Client: How does a nanobody grip a site where oily and aromatic side chains lie among charged groups and exposed loop backbone? My target is an ABC transporter ATP-binding protein from Bacilli.

Target sequence: MSAIIELKDVNLAYTASQTTALEDVNLVIPRGSRTAIVGPNGAGKSSLFKVILGLEKPDTGQVRLLGQEAGLERLIAQKVAYIPQSSQVNWQFPATVFEIVLMGRFAHSKGMFRRPTKADRQIVEQALERLKIADLRHRQIDQLSGGQRQRVFLARALAQEAELYLMDEPLAGIDQATEIMIMDMLKEFQCEGKTSIVIHHDLTTLDAYFDHLVWLHKHVIDSGPMDETLTSENYQATYGIGNGLFLGNAKGGSHV

Starting nanobody: EVQLVESGGGLVQPGGSLTLSCAASGFTKGDLGMAWYRQAPGKKRELVAGISLLGTTKYDDSVKGRFTISRDNAKNSVYLQMNSLRAEDTAVYYCARVYLGLAGEIYQVWGQGTLVTVSS

In silico complex, binder last:
């Protein structure tokens, strides 16, 4: 089995805004990769993640995750972790670091409170130690720096013990030490046979951080191994103006 | 669907006390706990006190030592004991249930609110 995500002819539009978010998206993401998704604002990157997470149903097309097209809600809850961008969350509530990380054990379970087991606590403590935030376990999350909050979201994802990790701009606005820790963790995930997919803005770090690349502007411009896909042609096609984005075509139609 | 019913608001003199209560019904995945917020005219809705599912509490600095939040898990209810009330405590008080969504977002489900007026 070589693919963790397979999208075929996926389309999504938002009726209220009359905005096309995704157009004929065809995408295969390899199992065990560190994949970056890049594109301008409004390119559909967040919409693509919402489709993968089951938070938006595509208007048409097929979604296959971990080799399955059926039972995706249960599969996502068990095997997919999402690390949100930390910078915009309103934390007007006294959730502690420990409590947020513990939600990884219960994030896709029933909505009723359950006492954590000894095993749950042990997994949470190991996640806190791995991300060097165990000393913050009783700290309320609104008292943390952006880098510390990002480590908390990662610890929650570790506690979930997922196979696929989706990260929305995890490096935006964080300190260098946390950035290094995140990228080292993604390499460790890869060594364990796990897959990570990152919405990423800094094109200068792509080659250093990722081994697979997806260029997105409502549809997939190109995708593949980093060394074959990080090209000036793909950059121009993705970030250029209007339908002139597709002056050349390696994968399909150059414009619509 | 989660519904929240507040009670206990009213008119009270400075230095007085009130107990607000909030009964919650229904359940939704991702419950983090419950809180009281307040909104004075022309101001943003602000956290007054919160209590997490595991019992961690937080109070706004302006109410520390005067207000106490408590929870009855068997009745799925939260209470706010308000003592030594001041004119600046006048506001609409909202009960909220706080959730962690699948995408990691934090959101609240709000009650209808109950008015507390500290007289004069």
């Amino acid at each position: 089995m070589s693919a963790i995500i397979e999208l075929k002819d996926v389309n999504l539009a938002y009726t209220a805004s009359q905005t096309t978010a995704l157009e004929d998206v065809n995408l295969v993401i390899p199992r065990g990769s560190r994949t970056a998704i890049v594109g301008p604002n409004g390119a559909g990157k967040s919409s693509l993640f919402k489709v993968i997470l089951g938070l938006e149903k595509p208007d048409t097309g097929q979604v296959r995750l971990l080799g399955q097209e059926a039972g995706l809600e249960r599969l996502i809850a068990q095997k997919v972790a999402y690390i949100p961008q930390s910078s915009q969350v309103n934390w007007q509530f006294p959730a502690t670091v420990f409590e947020i990380v513990l939600m990884g054990r219960f994030a896709h379970s029933k909505g009723m409170f359950r006492r954590p087991t000894k095993a749950d606590r042990q997994i949470v403590e190991q996640a806190l130690e791995r991300l060097k935030i165990a000393d913050l376990r009783h700290r309320q999350i609104d008292q943390l720096s952006g880098g510390q909050r990002q480590r908390v979201f990662l610890a929650r994802a570790l506690a979930q013990e997922a196979e696929l990790y989706l990260m929305d701009e995890p490096l935006a606005g964080i300190d260098q030490a946390t950035e290094i820790m995140i990228m080292d963790m993604l390499k460790e995930f890869q060594c364990e046979g796990k897959t990570s997919i990152v919405i990423h803005h800094d094109l200068t770090t792509l080659d250093a951080y990722f081994d697979h690349l997806v260029w997105l502007h409502k549809h997939v411009i190109d995708s593949g191994p980093m060394d074959e896909t990080l090209t000036s042609e793909n950059y121009q096609a993705t970030y250029g103006i209007g339908n002139g984005l597709f002056l050349g075509n390696a994968k399909g139609g150059s414009h619509v | 669907e989660v519904q929240l019913v507040e009670s206990g608001g009213g008119l009270v003199q400075p230095g007085g006390s009130l107990t607000l209560s909030c009964a919650a019904s229904g359940f939704t995945k991702g419950d983090l706990g419950m809180a009281w917020y307040r909104q004075a005219p022309g101001k943003k809705r602000e956290l007054v006190a919160g209590i997490s599912l595991l019992g961690t509490t937080k109070y706004d600095d302006s109410v520390k030592g005067r207000f106490t939040i408590s929870r009855d898990n068997a009745k799925n209810s939260v209470y706010l004991q308000m003592n030594s009330l001041r004119a600046e405590d006048t506001a609409v008080y909202y009960c909220a249930r706080v959730y962690l969504g699948l995408a990691g977002e934090i959101y609240q489900v709000w009650g209808q609110g109950t008015l507390v007026t500290v007289s004069s």

Consultant: It has to cover the greasy surfaces without leaving buried polar groups unpartnered. All the structures and binding outcomes we discuss are computed, and none is measured.

Client: Binder A103, in CDR3, only grazes target Y82 and P84. Is the nanobody predicted to bind better with A103G?

Consultant: Yes, better, and this mutant becomes the running best. Glycine grazes the same pair, while binder F27 gains contact with target G111. A more flexible backbone may help, but the local contacts don't explain the gain.

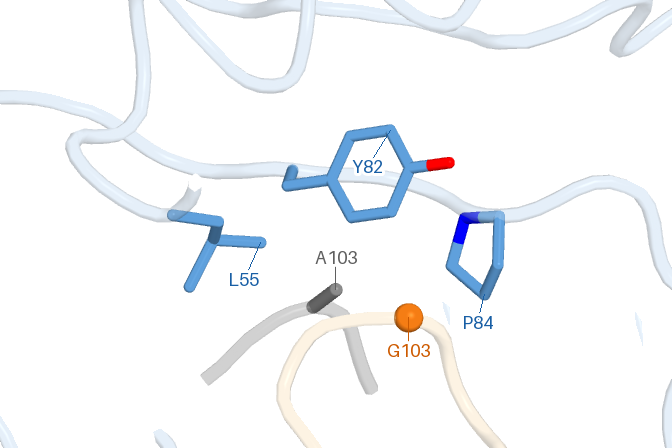
A103G beside target L55, Y82 and P84, with the old side chain gray, the new one orange and target residues blue. In every panel, a dashed line is a polar contact in that particular model; the text counts only contacts that most of the models share.

Client: Binder L102 rests against target L53, L55 and Y82. Is L102I likely to make the binder stickier?

Consultant: No, predicted binding is about unchanged, so leucine stays. Isoleucine holds target L55 and Y82 but loses target L53, and binder F27 leaves target G111. The patch seems to tolerate either branched shape.

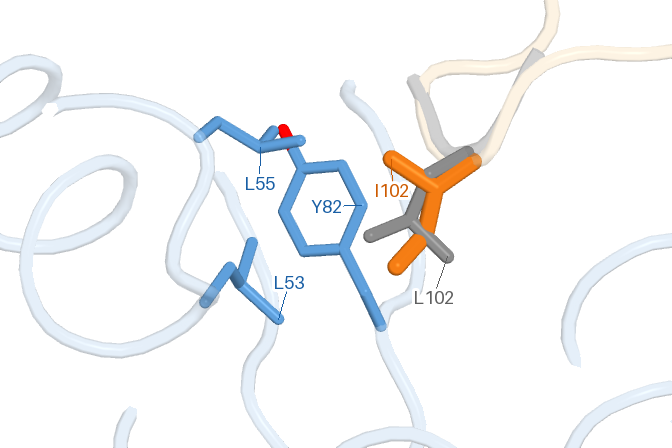
L102I with target L53, L55 and Y82.

Client: At that same leucine, does L102H represent a predicted improvement?

Consultant: No, a regression, and it is dropped. Histidine retains only target L55, although binder L53 gains target F106. A polar ring probably suits this oily patch less well.

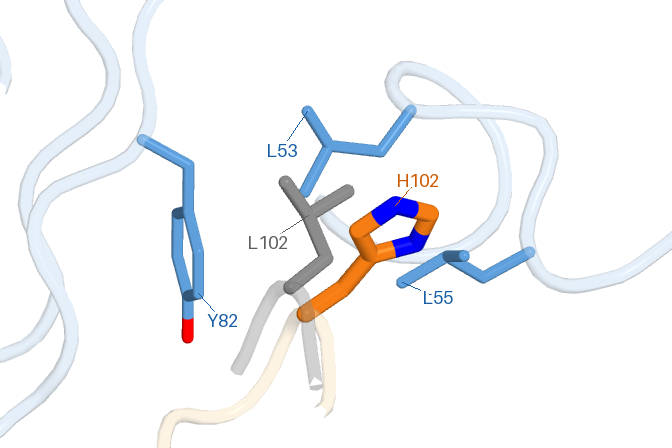
L102H with target L53, L55 and Y82.

Client: Binder G103 just brushes target Y82 and P84. How does G103W stack up against the running best?

Consultant: Roughly level in the prediction, so glycine remains. Tryptophan lies against target K50, L55 and Y82, and binder L53 reaches target F106. There appears to be room for bulk, but added contact need not bring added benefit.

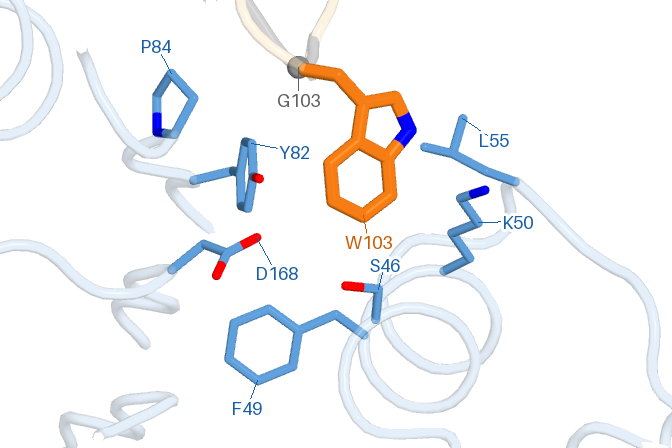
G103W among target S46, F49, K50, L55, Y82, P84 and D168.

Client: Binder F27, in CDR1, contacts target G111, M112 and F113. Would F27D be expected to make a weaker binder?

Consultant: Not weaker, just equivalent as modelled, and it isn't kept. Aspartate finds no lasting partner, binder L53 loses target F113, and binder L102 loses target Y82. I infer that these contacts contribute little.

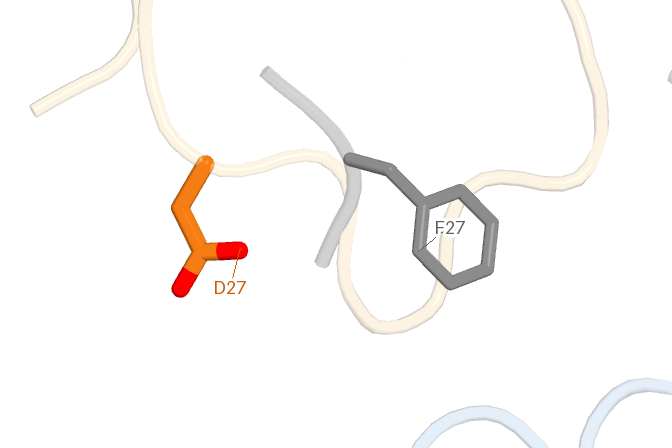
F27D with the old binder laid onto the new pose and no target residue near enough to draw.

Client: Binder G101, in CDR3, has no consistent contact with the target. Is predicted binding better with G101L?

Consultant: No, about the same, so glycine stays. Leucine makes no stable contact either, which presumably leaves its greasy side chain nothing to contribute.

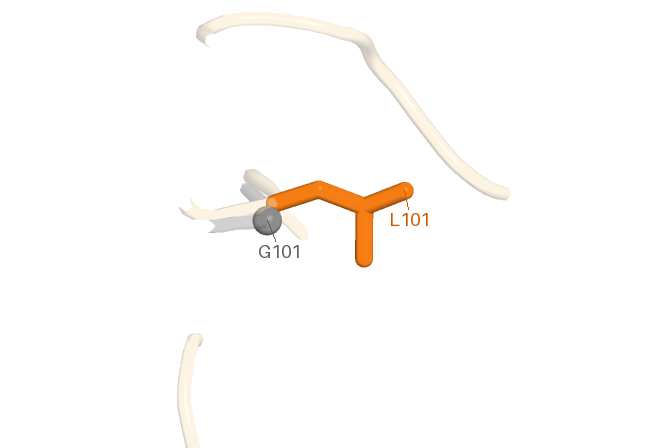
G101L, with no target residue close enough to show.

Client: Binder Q108, also in CDR3, lacks a regular partner too. Is Q108R likely to make the binder stickier?

Consultant: Yes, it is predicted to be stickier, and joins A103G in the running best. Arginine hydrogen-bonds to the backbone of target W91, while binder F27 loses target G111. Its longer side chain, tipped with hydrogen-bond donors, probably reaches a carbonyl that glutamine cannot.

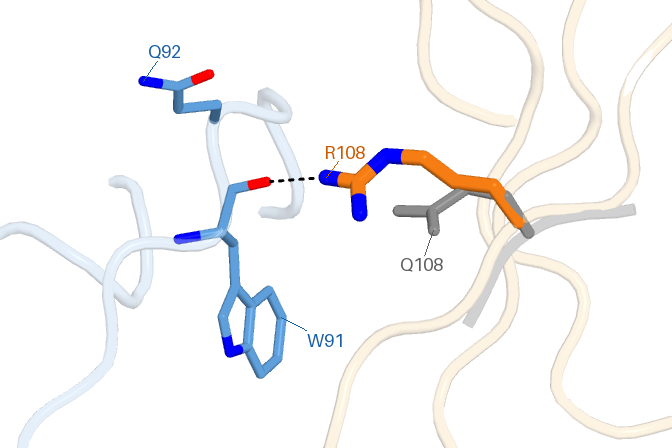
Q108R beside target W91 and Q92.

Client: Binder L54, in CDR2, touches target F98 and E99, with a backbone hydrogen bond to the latter. Binder L100, in CDR3, sits against target W91, I100 and M103, and binder G103 skims target Y82 and P84. Does L54K/L100W/G103Y represent an improvement?

Consultant: No, a large predicted regression, and it is discarded. The model cannot place this mutant reliably, so there are no new contacts to read. Tryptophan might overcrowd the space that binder L100 fills, but no single replacement can be blamed.

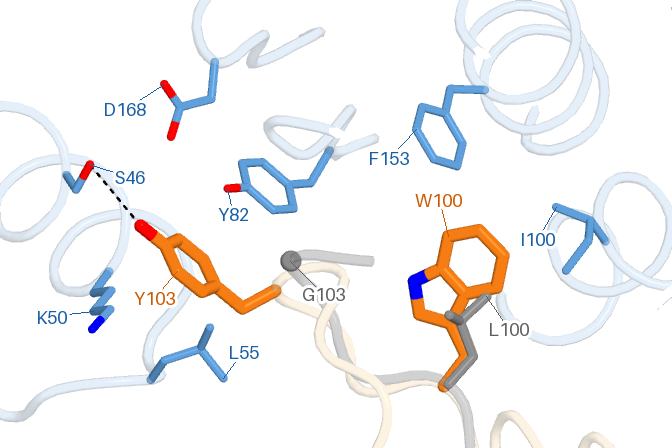
L100W and G103Y with nearby target residues, including K50, L55, Y82, I100 and F153.

Client: Binder K29, in CDR1, lightly touches target A77, F106 and S109. Binder L102 meets target L53 and L55, and binder G103 still skims target Y82 and P84. How does K29Y/L102F/G103L compare with the running best?

Consultant: Roughly level on computed binding, so nothing carries forward. Tyrosine settles on target F106 and A107, phenylalanine on target L53 and Y82, and leucine on target L55 and Y82. The contacts don't show why this extra packing brings no gain.

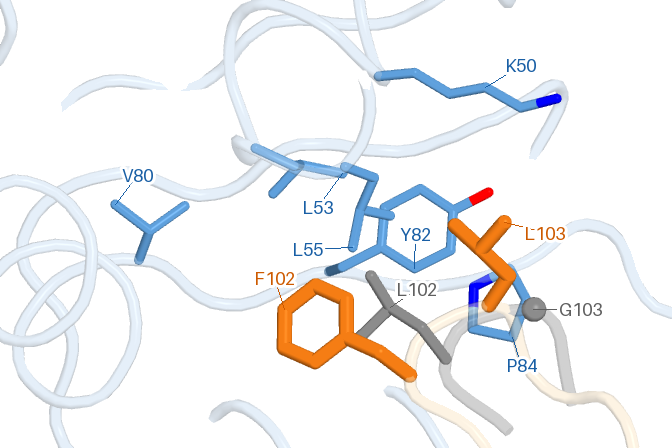
L102F and G103L amid target K50, L53, L55, V80, Y82 and P84.

Client: With binder R108 now present and binder L102 on target L53 and L55, can you tell me whether L102I is predicted to weaken binding?

Consultant: It comes out equivalent, and leucine is retained. Isoleucine keeps both partners and adds target Y82, apparently an even trade between similar hydrophobic side chains.

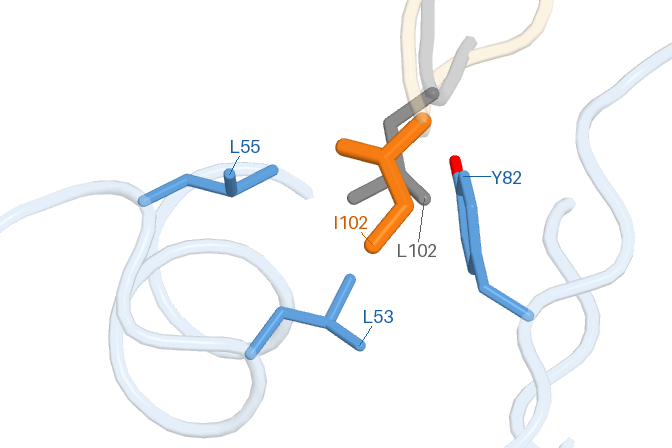
L102I against target L53, L55 and Y82.

Client: Binder K58, in CDR2, lies on target P94 and forms a salt bridge with target D142. Binder L102 touches target L53 and L55, and binder R108 bonds to target W91's backbone. Is binding expected to be better with K58Q/L102M/R108V?

Consultant: No, far worse in the prediction, so the running best stands. Glutamine keeps target P94 and hydrogen-bonds to target Q140, methionine meets target L53 and Y82, and valine has no lasting contact. Binder L54 gains target L102 but loses its backbone bond to target E99. Giving up the salt bridge and backbone bonds together is a plausible cause, though their shares are unknown.

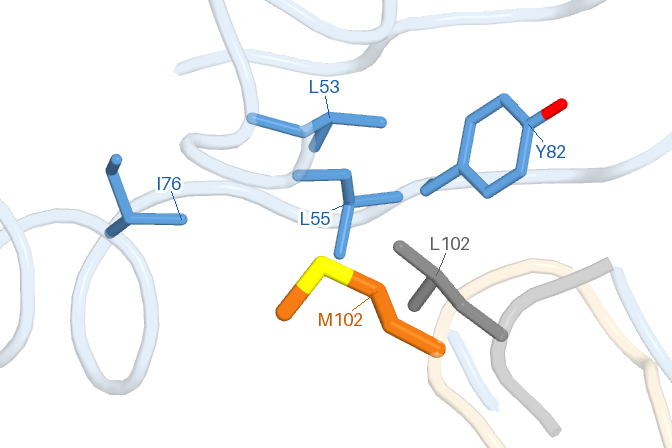
L102M with target L53, L55, I76 and Y82.

Client: Binder I106, in CDR3, leans on target W91, and binder L102 remains on target L53 and L55. Is L102I/I106P likely to be stickier?

Consultant: Yes, stickier by prediction, and both replacements enter the running best. Proline stays on target W91 and isoleucine adds target Y82. Binder K29 bonds to target S109's backbone, binder S52 meets target F93, and binder L100 reaches target R156. Since L102I alone is level, proline probably matters, alone or through the pairing, perhaps by stiffening CDR3 in a useful shape.

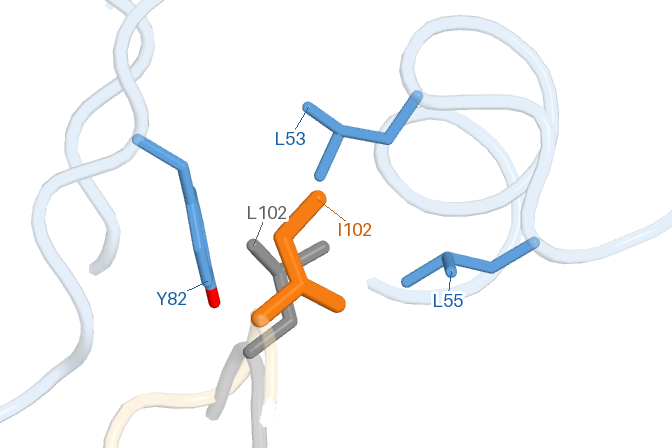
L102I next to target L53, L55 and Y82.

Client: Binder T56, in CDR2, rests on target T96, and binder R108 holds target W91's backbone. Does T56A/R108E represent an improvement?

Consultant: No, a large computed regression, and neither is kept. Alanine only grazes target P94, T96 and Q140, and glutamate has no stable partner. The hydrogen bond to target Q92's backbone passes from binder Y37 to binder K58. Glutamate cannot donate arginine's hydrogen bond and alanine covers less surface, so either or both may be responsible.

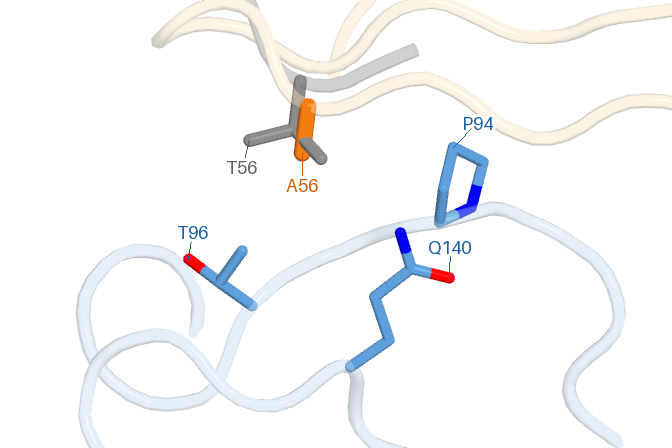
T56A near target P94, T96 and Q140.

Client: Binder G30, in CDR1, scarcely reaches target M103, binder T56 sits on target T96, and binder G103 brushes target Y82 and P84. How does G30I/T56W/G103L stack up?

Consultant: Ahead on predicted binding, making it the running best. Isoleucine covers target M103 and F106, tryptophan target T96 and H138, and leucine target L55 and Y82. Binder T57 gains a backbone hydrogen bond to target Q140, while binder K29 loses target S109 and binder I102 loses target Y82. Burying more nonpolar surface probably helps, but the credit belongs to the set.

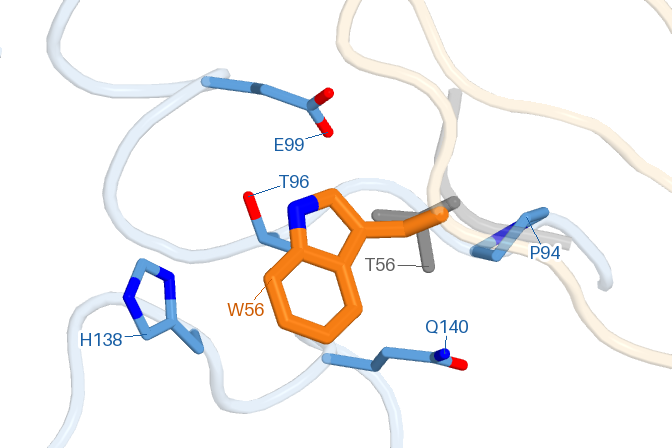
T56W among target P94, T96, E99, H138 and Q140.

Client: Binder L54 touches target F98 and E99, and binder W56 lies on target T96 and H138. I wonder whether L54E/W56V is predicted to make a weaker binder.

Consultant: Not weaker, just equivalent in the model, and it isn't adopted. Glutamate keeps the packing and backbone bond with target E99 and forms a salt bridge with target R121, while valine touches target T96 and Q140. Nearby packing shifts, and binder T57 loses its bond to target Q140. Gains and losses may cancel.

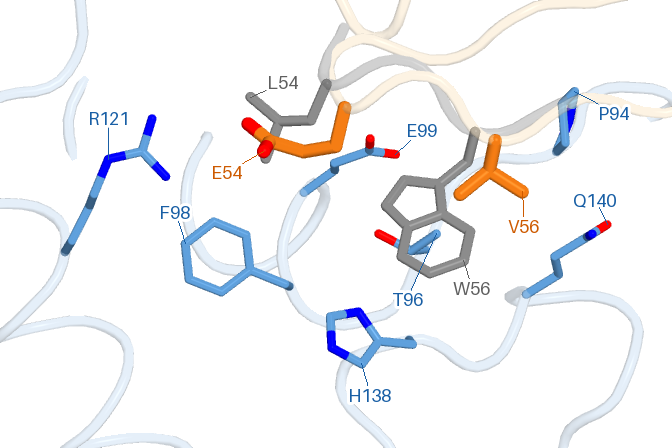
L54E and W56V with target P94, T96, F98, E99, R121, H138 and Q140.

Client: Which design ranks highest overall?

Consultant: The one carrying G30I/T56W/L102I/A103L/I106P/Q108R relative to the start. Its predicted binding is far better, and its interface is modelled with confidence.

Final sequence: EVQLVESGGGLVQPGGSLTLSCAASGFTKIDLGMAWYRQAPGKKRELVAGISLLGWTKYDDSVKGRFTISRDNAKNSVYLQMNSLRAEDTAVYYCARVYLGILGEPYRVWGQGTLVTVSS

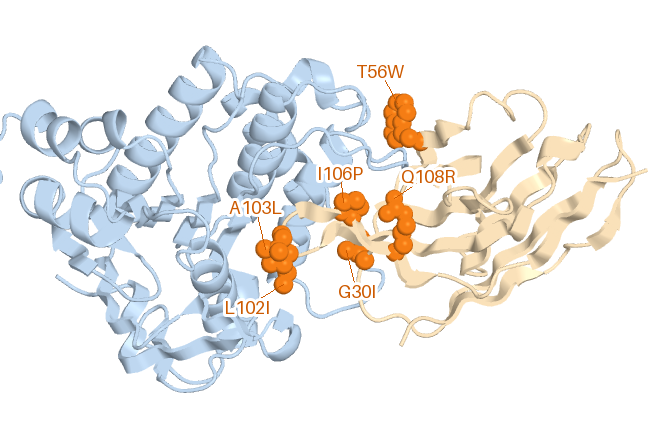
The whole final complex, with the target pale blue, the binder pale orange and side chains that differ from the start as orange spheres.

Client: So what does this target want from a binder?

Consultant: The predictions favor hydrophobic cover over target W91, F93 and M103, supplied by binder L32, A35, V98, L100 and P106. Polar anchors surround it: binder R108 and Y37 bond to the backbone of target W91 and Q92, binder S52 and the backbone of binder L54 bond to target E99, and binder K58 pairs with target D142. Of those anchors, only arginine's benefit is isolated by a single replacement.

They also favor leucine or isoleucine at binder position 102, facing target L55, and binder I30, W56 and L103 as a group. Binder positions 27 and 101 appear tolerant, and bulk alone at 103 earns nothing. Avoid histidine at binder position 102, combinations that remove binder R108 along with K58 or the packing at position 56, and the set L54K/L100W/G103Y.